The target is an M48 family metallopeptidase from Aminiphilus, possibly one domain of it: MKESPEFSFASATTLPFLGRHLPLTVIPPEPGTPLFRLSDERFELRRDGRDRGASLFADWCAAWLRPHIASRLPGLAEKAGVTYSGFSVRTCRSRWGSCSASGRLSFASGLAMAETDLIEYVLVHELCHRREMNHSSRFWNHVERLLPDWRSRRSRLRELSPLLRFFR

The starting design is a nanobody, numbered straight along its chain: QVKLQESGGGLVQPGESLTLSCAVSVRISLIYAMGWYRQAPGKQREMVASIFDNGMILYLDSVKGRFTVSRDNTKNTVKLQMNSLKPEDTAIYYCNALLNRGGDYQMYWGQGTQVTVSS

The predicted pose of the binder on its target:
Amino acid sequence: MKESPEFSFASATTLPFLGRHLPLTVIPPEPGTPLFRLSDERFELRRDGRDRGASLFADWCAAWLRPHIASRLPGLAEKAGVTYSGFSVRTCRSRWGSCSASGRLSFASGLAMAETDLIEYVLVHELCHRREMNHSSRFWNHVERLLPDWRSRRSRLRELSPLLRFFR
Amino acid sequence: QVKLQESGGGLVQPGESLTLSCAVSVRISLIYAMGWYRQAPGKQREMVASIFDNGMILYLDSVKGRFTVSRDNTKNTVKLQMNSLKPEDTAIYYCNALLNRGGDYQMYWGQGTQVTVSS
Repeated sequence: MKESPEFSFASATTLPFLGRHLPLTVIPPEPGTPLFRLSDERFELRRDGRDRGASLFADWCAAWLRPHIASRLPGLAEKAGVTYSGFSVRTCRSRWGSCSASGRLSFASGLAMAETDLIEYVLVHELCHRREMNHSSRFWNHVERLLPDWRSRRSRLRELSPLLRFFR
Repeated sequence: QVKLQESGGGLVQPGESLTLSCAVSVRISLIYAMGWYRQAPGKQREMVASIFDNGMILYLDSVKGRFTVSRDNTKNTVKLQMNSLKPEDTAIYYCNALLNRGGDYQMYWGQGTQVTVSS
């Protein structure tokens, strides 16, 4: 694997979100406003927070993901016929998600940069590990039952793997 | 120990209203989100409404404009005001709390309360 071709936040004019690239604008400091926000399909970074831009964006991605994962997981788990013990969202440079033997799910903050059907694929993938802890044909049969087009989704997500290293 | 206790379900006619209430027995600082899910016979459990610690609210599209979720932090309760009820709203409604334990988000459920909308 090459050294991360890190996206320079200081020179960025757009940020990735849900498979799109949205404008990024630096704004003046203003009391009572967050250092980093999405408003009218534009990311805004307060000038007094610009040295922390990458970490602010990562935190924003995680904050966006948590409600959306929480809303989707119960139905998907029921459809998969499995349970899980909880989930976390954090920056991860090596994988989009994981599932522990005890059923704790973990998701990379970088998932907020992918299209929603790719996010759904990762949720289903990690839930299916509750049936098979490996990537055998039995595992993929479980995934296919929920998502018949999983091969396409996996391929598209693989193309996005450099984004896992976006946050440093 | 986390306990969720629902109340307010029942049988109503189409167009009528119900208020569901749920008390949660955990410190408010642990609660990341509170809300309501429902499950109709033969259907998957689905999110109806959730209110988050930052004030964000999510609704199921089919209930927007008819249902309102609210949270009373002094009583550690969440309420669901259900107006203009329709037969397709018939389901068991579950109170849900999503707790943040050091970055590990865990869901807890009440026992459910039946809402039946009939002509």

The structures and the outcomes here are all computed, not measured, including every call on whether an edit strengthens, weakens or preserves binding.

## Leu58Ile, Gly103Asp and Tyr105Lys

What is the expected binding outcome of this triple edit relative to the starting design, which is the current lead? Binding is likely impaired, and by a large margin, so the lead stays. In the lead, CDR3's Tyr105 hydrogen-bonds to target Arg66, packs against Arg66 and Phe87, and pairs backbone to backbone with Phe87. Gly103 (CDR3) and Leu58 (CDR2) make only light contact. The model can't place the new side chains reliably, so there are no new contacts to read. Lys105 would put a positive charge near Arg66, a plausible source of repulsion, but the three edits can't be separated.

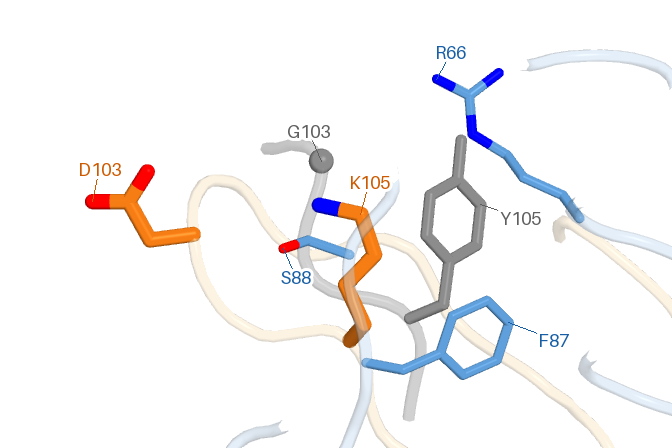
Tyr105Lys and Gly103Asp laid onto the earlier design's pose, with the old side chains gray, the new ones orange and target residues Arg66, Phe87 and Ser88 blue. Here and below, any dashes link polar atoms that lie close in one sampled model; the text counts only contacts that most of the models share.

## Gly103Ser

Better, worse or a tie: how does the Gly103Ser candidate rate? Worse, by a wide predicted margin, and the lead stands. Gly103 only brushes target Phe87 and Ser88. Ser103 gains a hydrogen bond to target Arg104, while neighboring Tyr105 loses its own to Arg66. That loss may contribute, but one bond traded for another doesn't account for so large a drop.

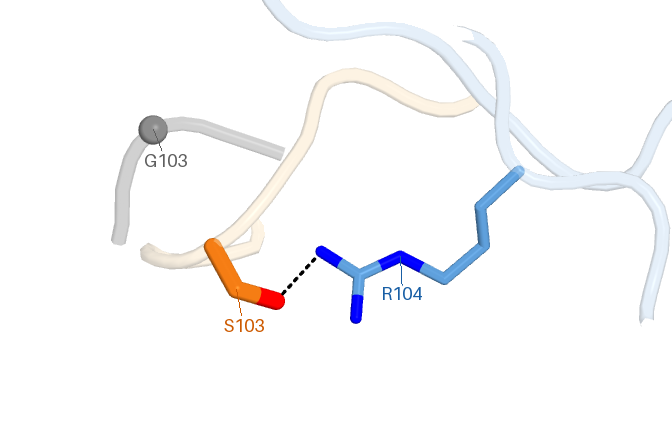
Gly103Ser beside target Arg104.

## Asp104Ile

Which is predicted to bind the target more tightly, the Asp104Ile candidate or the current lead? Neither; they look equivalent, and the lead is kept. Asp104, in CDR3, lightly touches target Gly86, Phe87 and Arg104. Ile104 packs on Gly86 and Arg104, and binder Gln106 gains a hydrogen bond to the backbone of Ser85. Perhaps the added packing is offset by the loss of a negative charge close to Arg104.

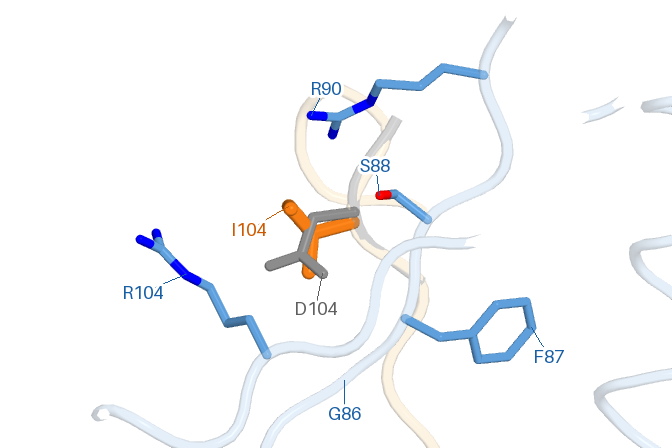
Asp104Ile near target Gly86, Phe87, Ser88, Arg90 and Arg104.

## Tyr32Ala, Asp104Ile and Gln106Tyr

We need a binder at least as good as the current lead. Does this triple edit clear that bar? Yes, and it is predicted to surpass it, so all three edits carry forward. In CDR1, Tyr32 packs on target Arg66, and Ala32 gives that contact up. In CDR3, Ile104 again packs on Gly86 and Arg104, and Tyr106 packs on Ser85 and Gly86, where Gln106 made only light contact. Met56, in CDR2, also gains packing on Trp64. Asp104Ile alone came out level, so the gain seems to need at least one of the other two edits, but nothing here shows which.

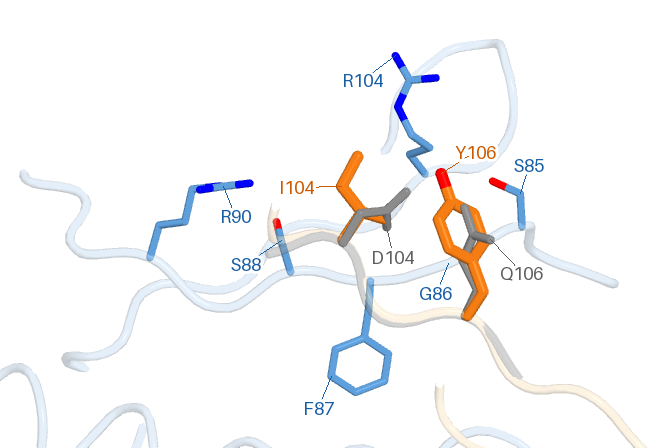
Asp104Ile and Gln106Tyr near target Ser85, Gly86, Phe87, Ser88, Arg90 and Arg104.

## Met107His

Would Met107His leave the binder binding any differently from the current lead? Yes, more strongly, by prediction, and His107 joins the lead. Met107, in CDR3, packs on target Ala70 and Pro74. His107 keeps that packing and adds a hydrogen bond to the backbone of Ala70, while binder Leu98 now packs on Ala70 too. A likely reason is that histidine offers a polar group where methionine has none.

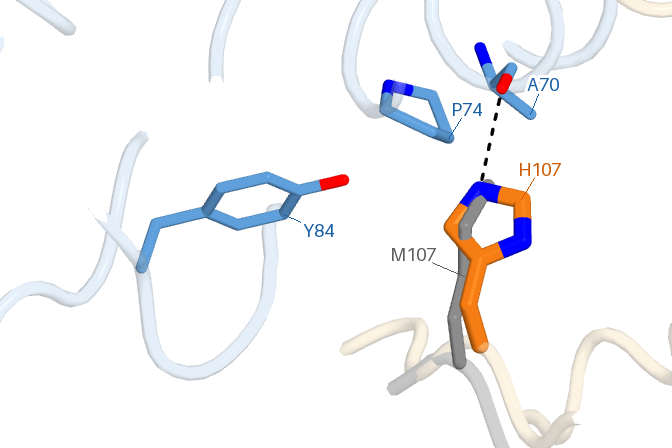
Met107His near target Ala70, Pro74 and Tyr84.

## Tyr106Glu

Is the Tyr106Glu candidate worse at binding than the current lead? No, it is predicted to be equivalent, and the lead is unchanged. Tyr106 packs on target Ser85 and Gly86; Glu106 merely grazes them. Elsewhere, Phe52 in CDR2 picks up packing on Ala70, which may make up for the loss.

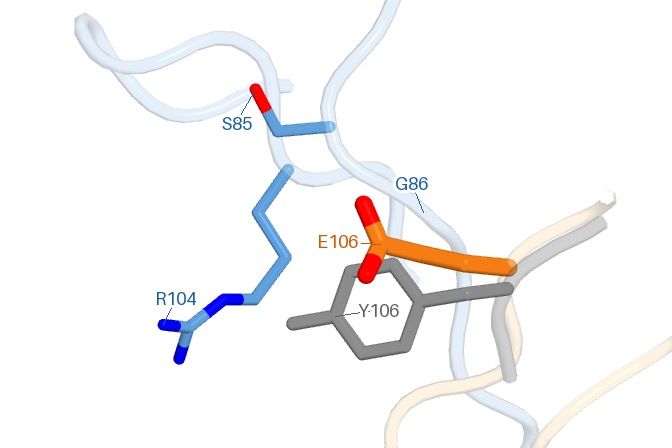
Tyr106Glu near target Ser85, Gly86 and Arg104.

## Tyr105Gln

What is the expected binding outcome of Tyr105Gln relative to the current lead? Binding is likely impaired, so Tyr105 stays. Gln105 still packs on target Arg66 and Phe87 and keeps the backbone pairing with Phe87, but the hydrogen bond to Arg66 is gone. Phe52 gains packing on Ala70, evidently not enough to compensate. Glutamine also lacks an aromatic ring, which probably makes its packing poorer.

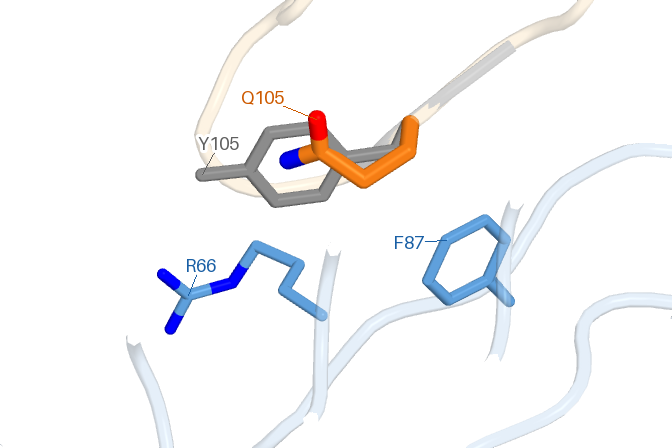
Tyr105Gln near target Arg66 and Phe87.

## Phe52Pro

Better, worse or a tie: how does the Phe52Pro candidate rate? A predicted tie, and the lead keeps Phe52. Both side chains pack on target Pro67. Around the edit, Met56 moves its packing from Pro67 to Trp60, and Leu98 adds packing on Phe87. Proline is smaller but still nonpolar, which probably suits this greasy patch well enough.

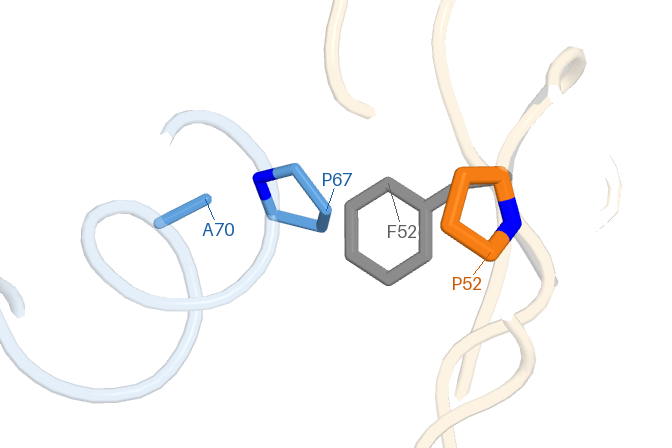
Phe52Pro near target Pro67 and Ala70.

## Tyr105His

Which is predicted to bind more tightly, the Tyr105His candidate or the current lead? Neither; they look equivalent, and the lead stays. His105 loses the hydrogen bond to target Arg66, just as Gln105 did, and likewise keeps the packing on Arg66 and Phe87 and the backbone pairing. Ile104 also gains packing on Phe87. Since histidine is aromatic and glutamine is not, the ring may matter more here than the hydrogen bond.

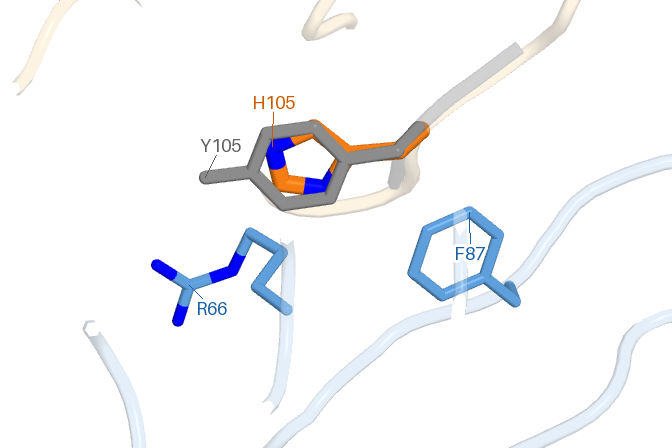
Tyr105His near target Arg66 and Phe87.

## Gly103Tyr

Does the Gly103Tyr candidate prove at least as good as the current lead? Yes, it is predicted to match it, though the lead is not replaced. Tyr103 touches target Phe87 and Ser88 as lightly as glycine does, and Phe52 gains packing on Ala70. Bulk alone therefore can't explain why Ser103 fared so badly; the contacts leave that open.

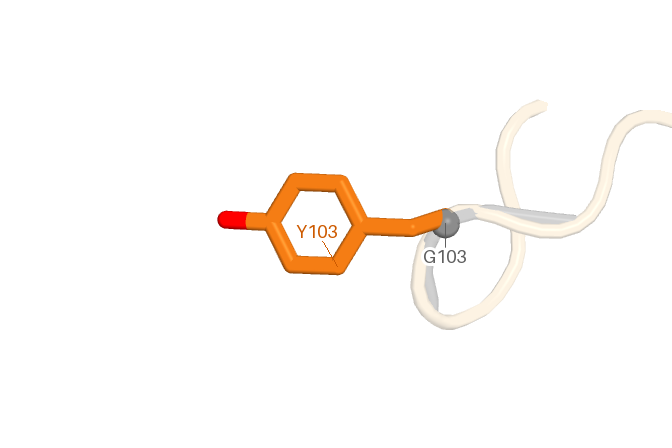
Gly103Tyr, with no target residue close enough to be drawn.

## Leu98Ile

Would Leu98Ile leave the binder binding any differently from the current lead? No, essentially no differently, by prediction, and Leu98 is retained. Leu98 sits at the start of CDR3 and packs on target Ala70; Ile98 makes only slight contact there. Phe52 gains packing on Ala70, and His107 on Tyr84. The two side chains are alike in size and greasiness, which fits the level result.

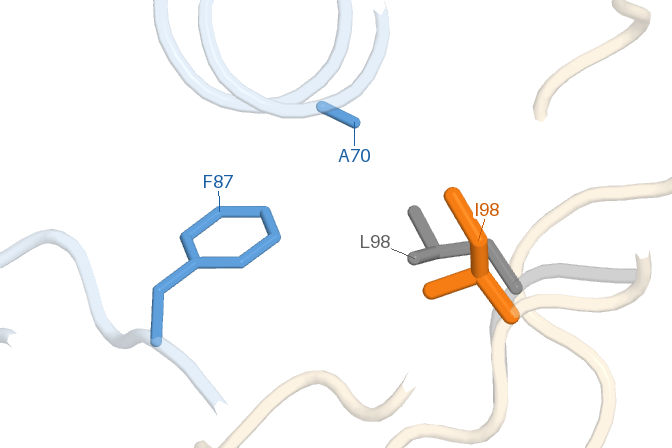
Leu98Ile near target Ala70 and Phe87.

## Ala33Gly

Is the Ala33Gly candidate worse at binding than the current lead? No, it is predicted to be better, and Gly33 carries forward. Position 33 lies in CDR1, and neither alanine nor glycine holds a steady contact with the target. No other contact is seen to change, so the interface doesn't explain the gain.

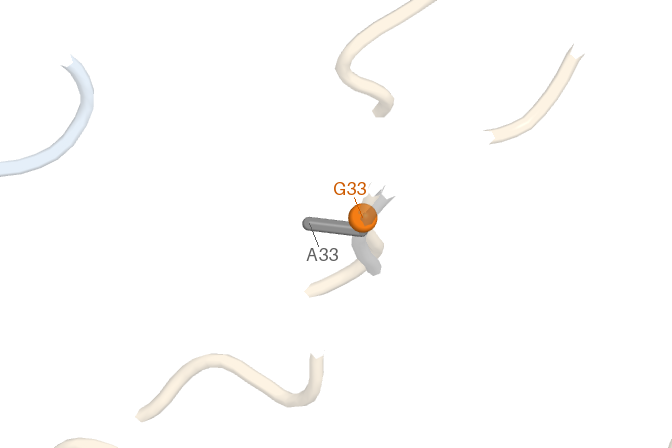
Ala33Gly, with no target residue close enough to be drawn.

## Phe52Leu, Leu98Tyr and Tyr105Leu

What is the expected binding outcome of this triple edit relative to the current lead? Binding is likely impaired, and severely, so none of the three is kept. The lead's Phe52 packs on target Pro67, Leu98 on Ala70, and Tyr105 on Arg66 and Phe87. The model gives no trustworthy placement for the replacements. Leu105 has neither a ring nor a hydrogen-bonding group, which may hurt, but the edits were not tested apart.

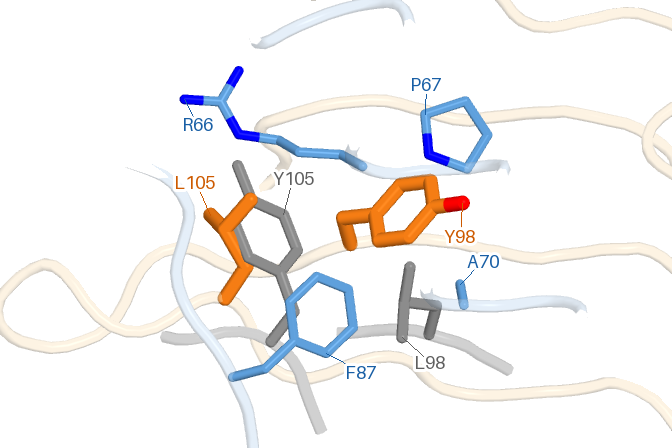
Tyr105Leu and Leu98Tyr near target Arg66, Pro67, Ala70 and Phe87.

## His107Asn

Better, worse or a tie: how does the His107Asn candidate rate? A predicted tie, with His107 staying in the lead. His107 hydrogen-bonds to the backbone of target Ala70 and packs on Ala70 and Pro74. Asn107 gives all that up for a hydrogen bond to Tyr84. Both side chains are polar, and the new bond may offset the lost contacts.

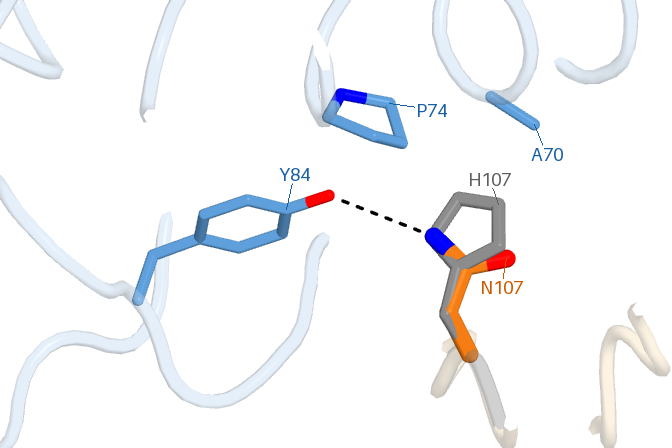
His107Asn near target Ala70, Pro74 and Tyr84.

## His107Phe

Which is predicted to bind more tightly, the His107Phe candidate or the current lead? Neither; they look equivalent, and the lead stands. Phe107 can't make the hydrogen bond to Ala70, but it packs more widely, on target Ala70, Leu73, Pro74, Tyr84 and Phe87. Leu98 shifts its packing from Ala70 to Phe87. Broader greasy contact probably balances the lost bond.

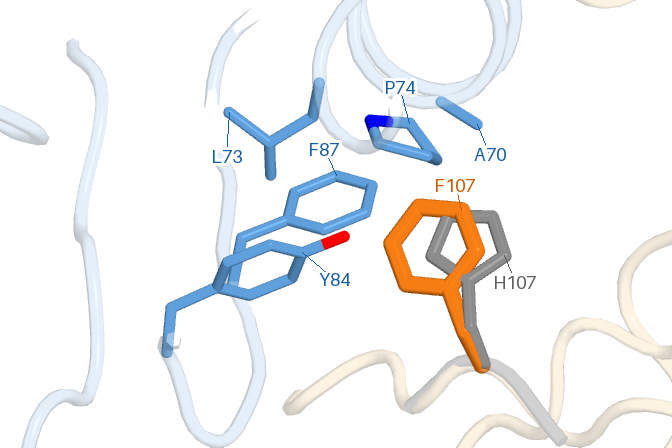
His107Phe near target Ala70, Leu73, Pro74, Tyr84 and Phe87.

## Tyr106Thr

Does the Tyr106Thr candidate clear the bar set by the current lead? Yes, it is predicted to match it, and the lead remains as it was. Thr106 swaps tyrosine's packing on target Ser85 and Gly86 for a hydrogen bond to the backbone of Ser85. That polar contact may stand in for the lost packing.

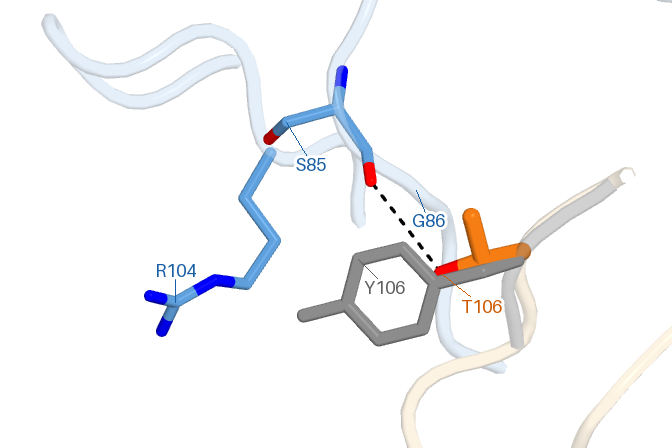
Tyr106Thr near target Ser85, Gly86 and Arg104.

## Leu98Lys

Would Leu98Lys leave the binder binding any differently from the current lead? Yes, far more weakly, by prediction, and Leu98 is kept. Lys98 still packs on target Ala70. Tyr37 even gains a hydrogen bond to the backbone of Ser71, His107 gains one to Tyr84, and Phe52 packs on Ala70; only Gln44's packing on Gly75 is lost. The contact list doesn't foretell such a drop. A likely cause is the cost of pressing a charged side chain against a nonpolar surface.

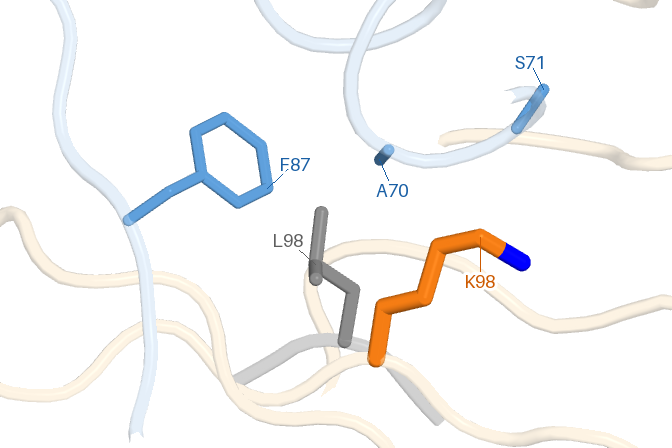
Leu98Lys near target Ala70, Ser71 and Phe87.

## Ile104Met

Is the Ile104Met candidate worse at binding than the current lead? No, it is predicted to be equivalent, and Ile104 stays. Ile104 packs on target Gly86 and Arg104; Met104 reaches Phe87 and Ser88 as well. The extra contacts bring no predicted gain, perhaps because both side chains are similarly greasy.

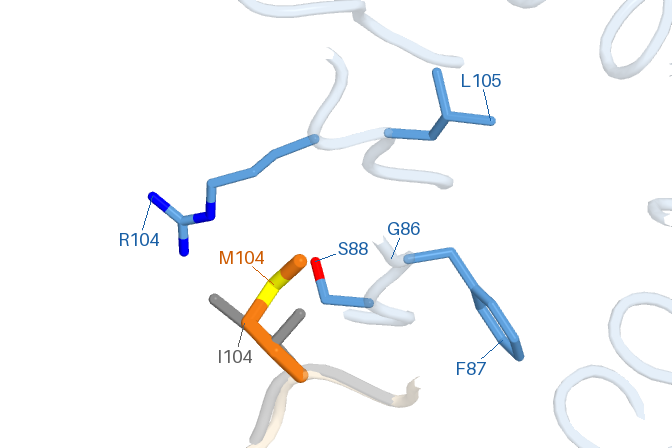
Ile104Met near target Gly86, Phe87, Ser88, Arg104 and Leu105.

## What this target wants from a binder

The overall best design carries Tyr32Ala, Ala33Gly, Asp104Ile, Gln106Tyr and Met107His, and is predicted to bind far better than the start: QVKLQESGGGLVQPGESLTLSCAVSVRISLIAGMGWYRQAPGKQREMVASIFDNGMILYLDSVKGRFTVSRDNTKNTVKLQMNSLKPEDTAIYYCNALLNRGGIYYHYWGQGTQVTVSS

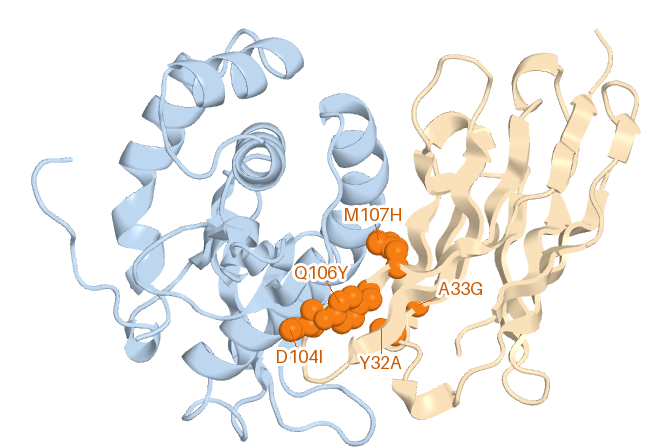
The whole final complex, with the target pale blue, the binder pale orange and the side chains that differ from the start as orange spheres.

The predictions favor an aromatic residue at 105, against target Arg66 and Phe87: tyrosine and histidine rate level, glutamine is worse, and lysine and leucine appear only in failed triples. At 98, facing Ala70, they favor a nonpolar side chain such as leucine or isoleucine, and lysine is the one to avoid.

Position 107 is more forgiving. Histidine improves on methionine, while asparagine and phenylalanine match histidine by different contacts. Position 106 accepts tyrosine, glutamate or threonine, and 104 accepts isoleucine or methionine. At 52, phenylalanine and proline rate alike against Pro67. At 103, glycine and tyrosine are level, but serine is best avoided, for reasons the contacts don't settle. Gly33 helps without touching the target.

The framework also carries part of the modelled interface: Tyr37, Met47 and Trp109 pack around Ser71 and Pro74, while Gln39 and Arg45 engage Glu78. None of these was edited, so keeping them is the cautious choice rather than a tested one.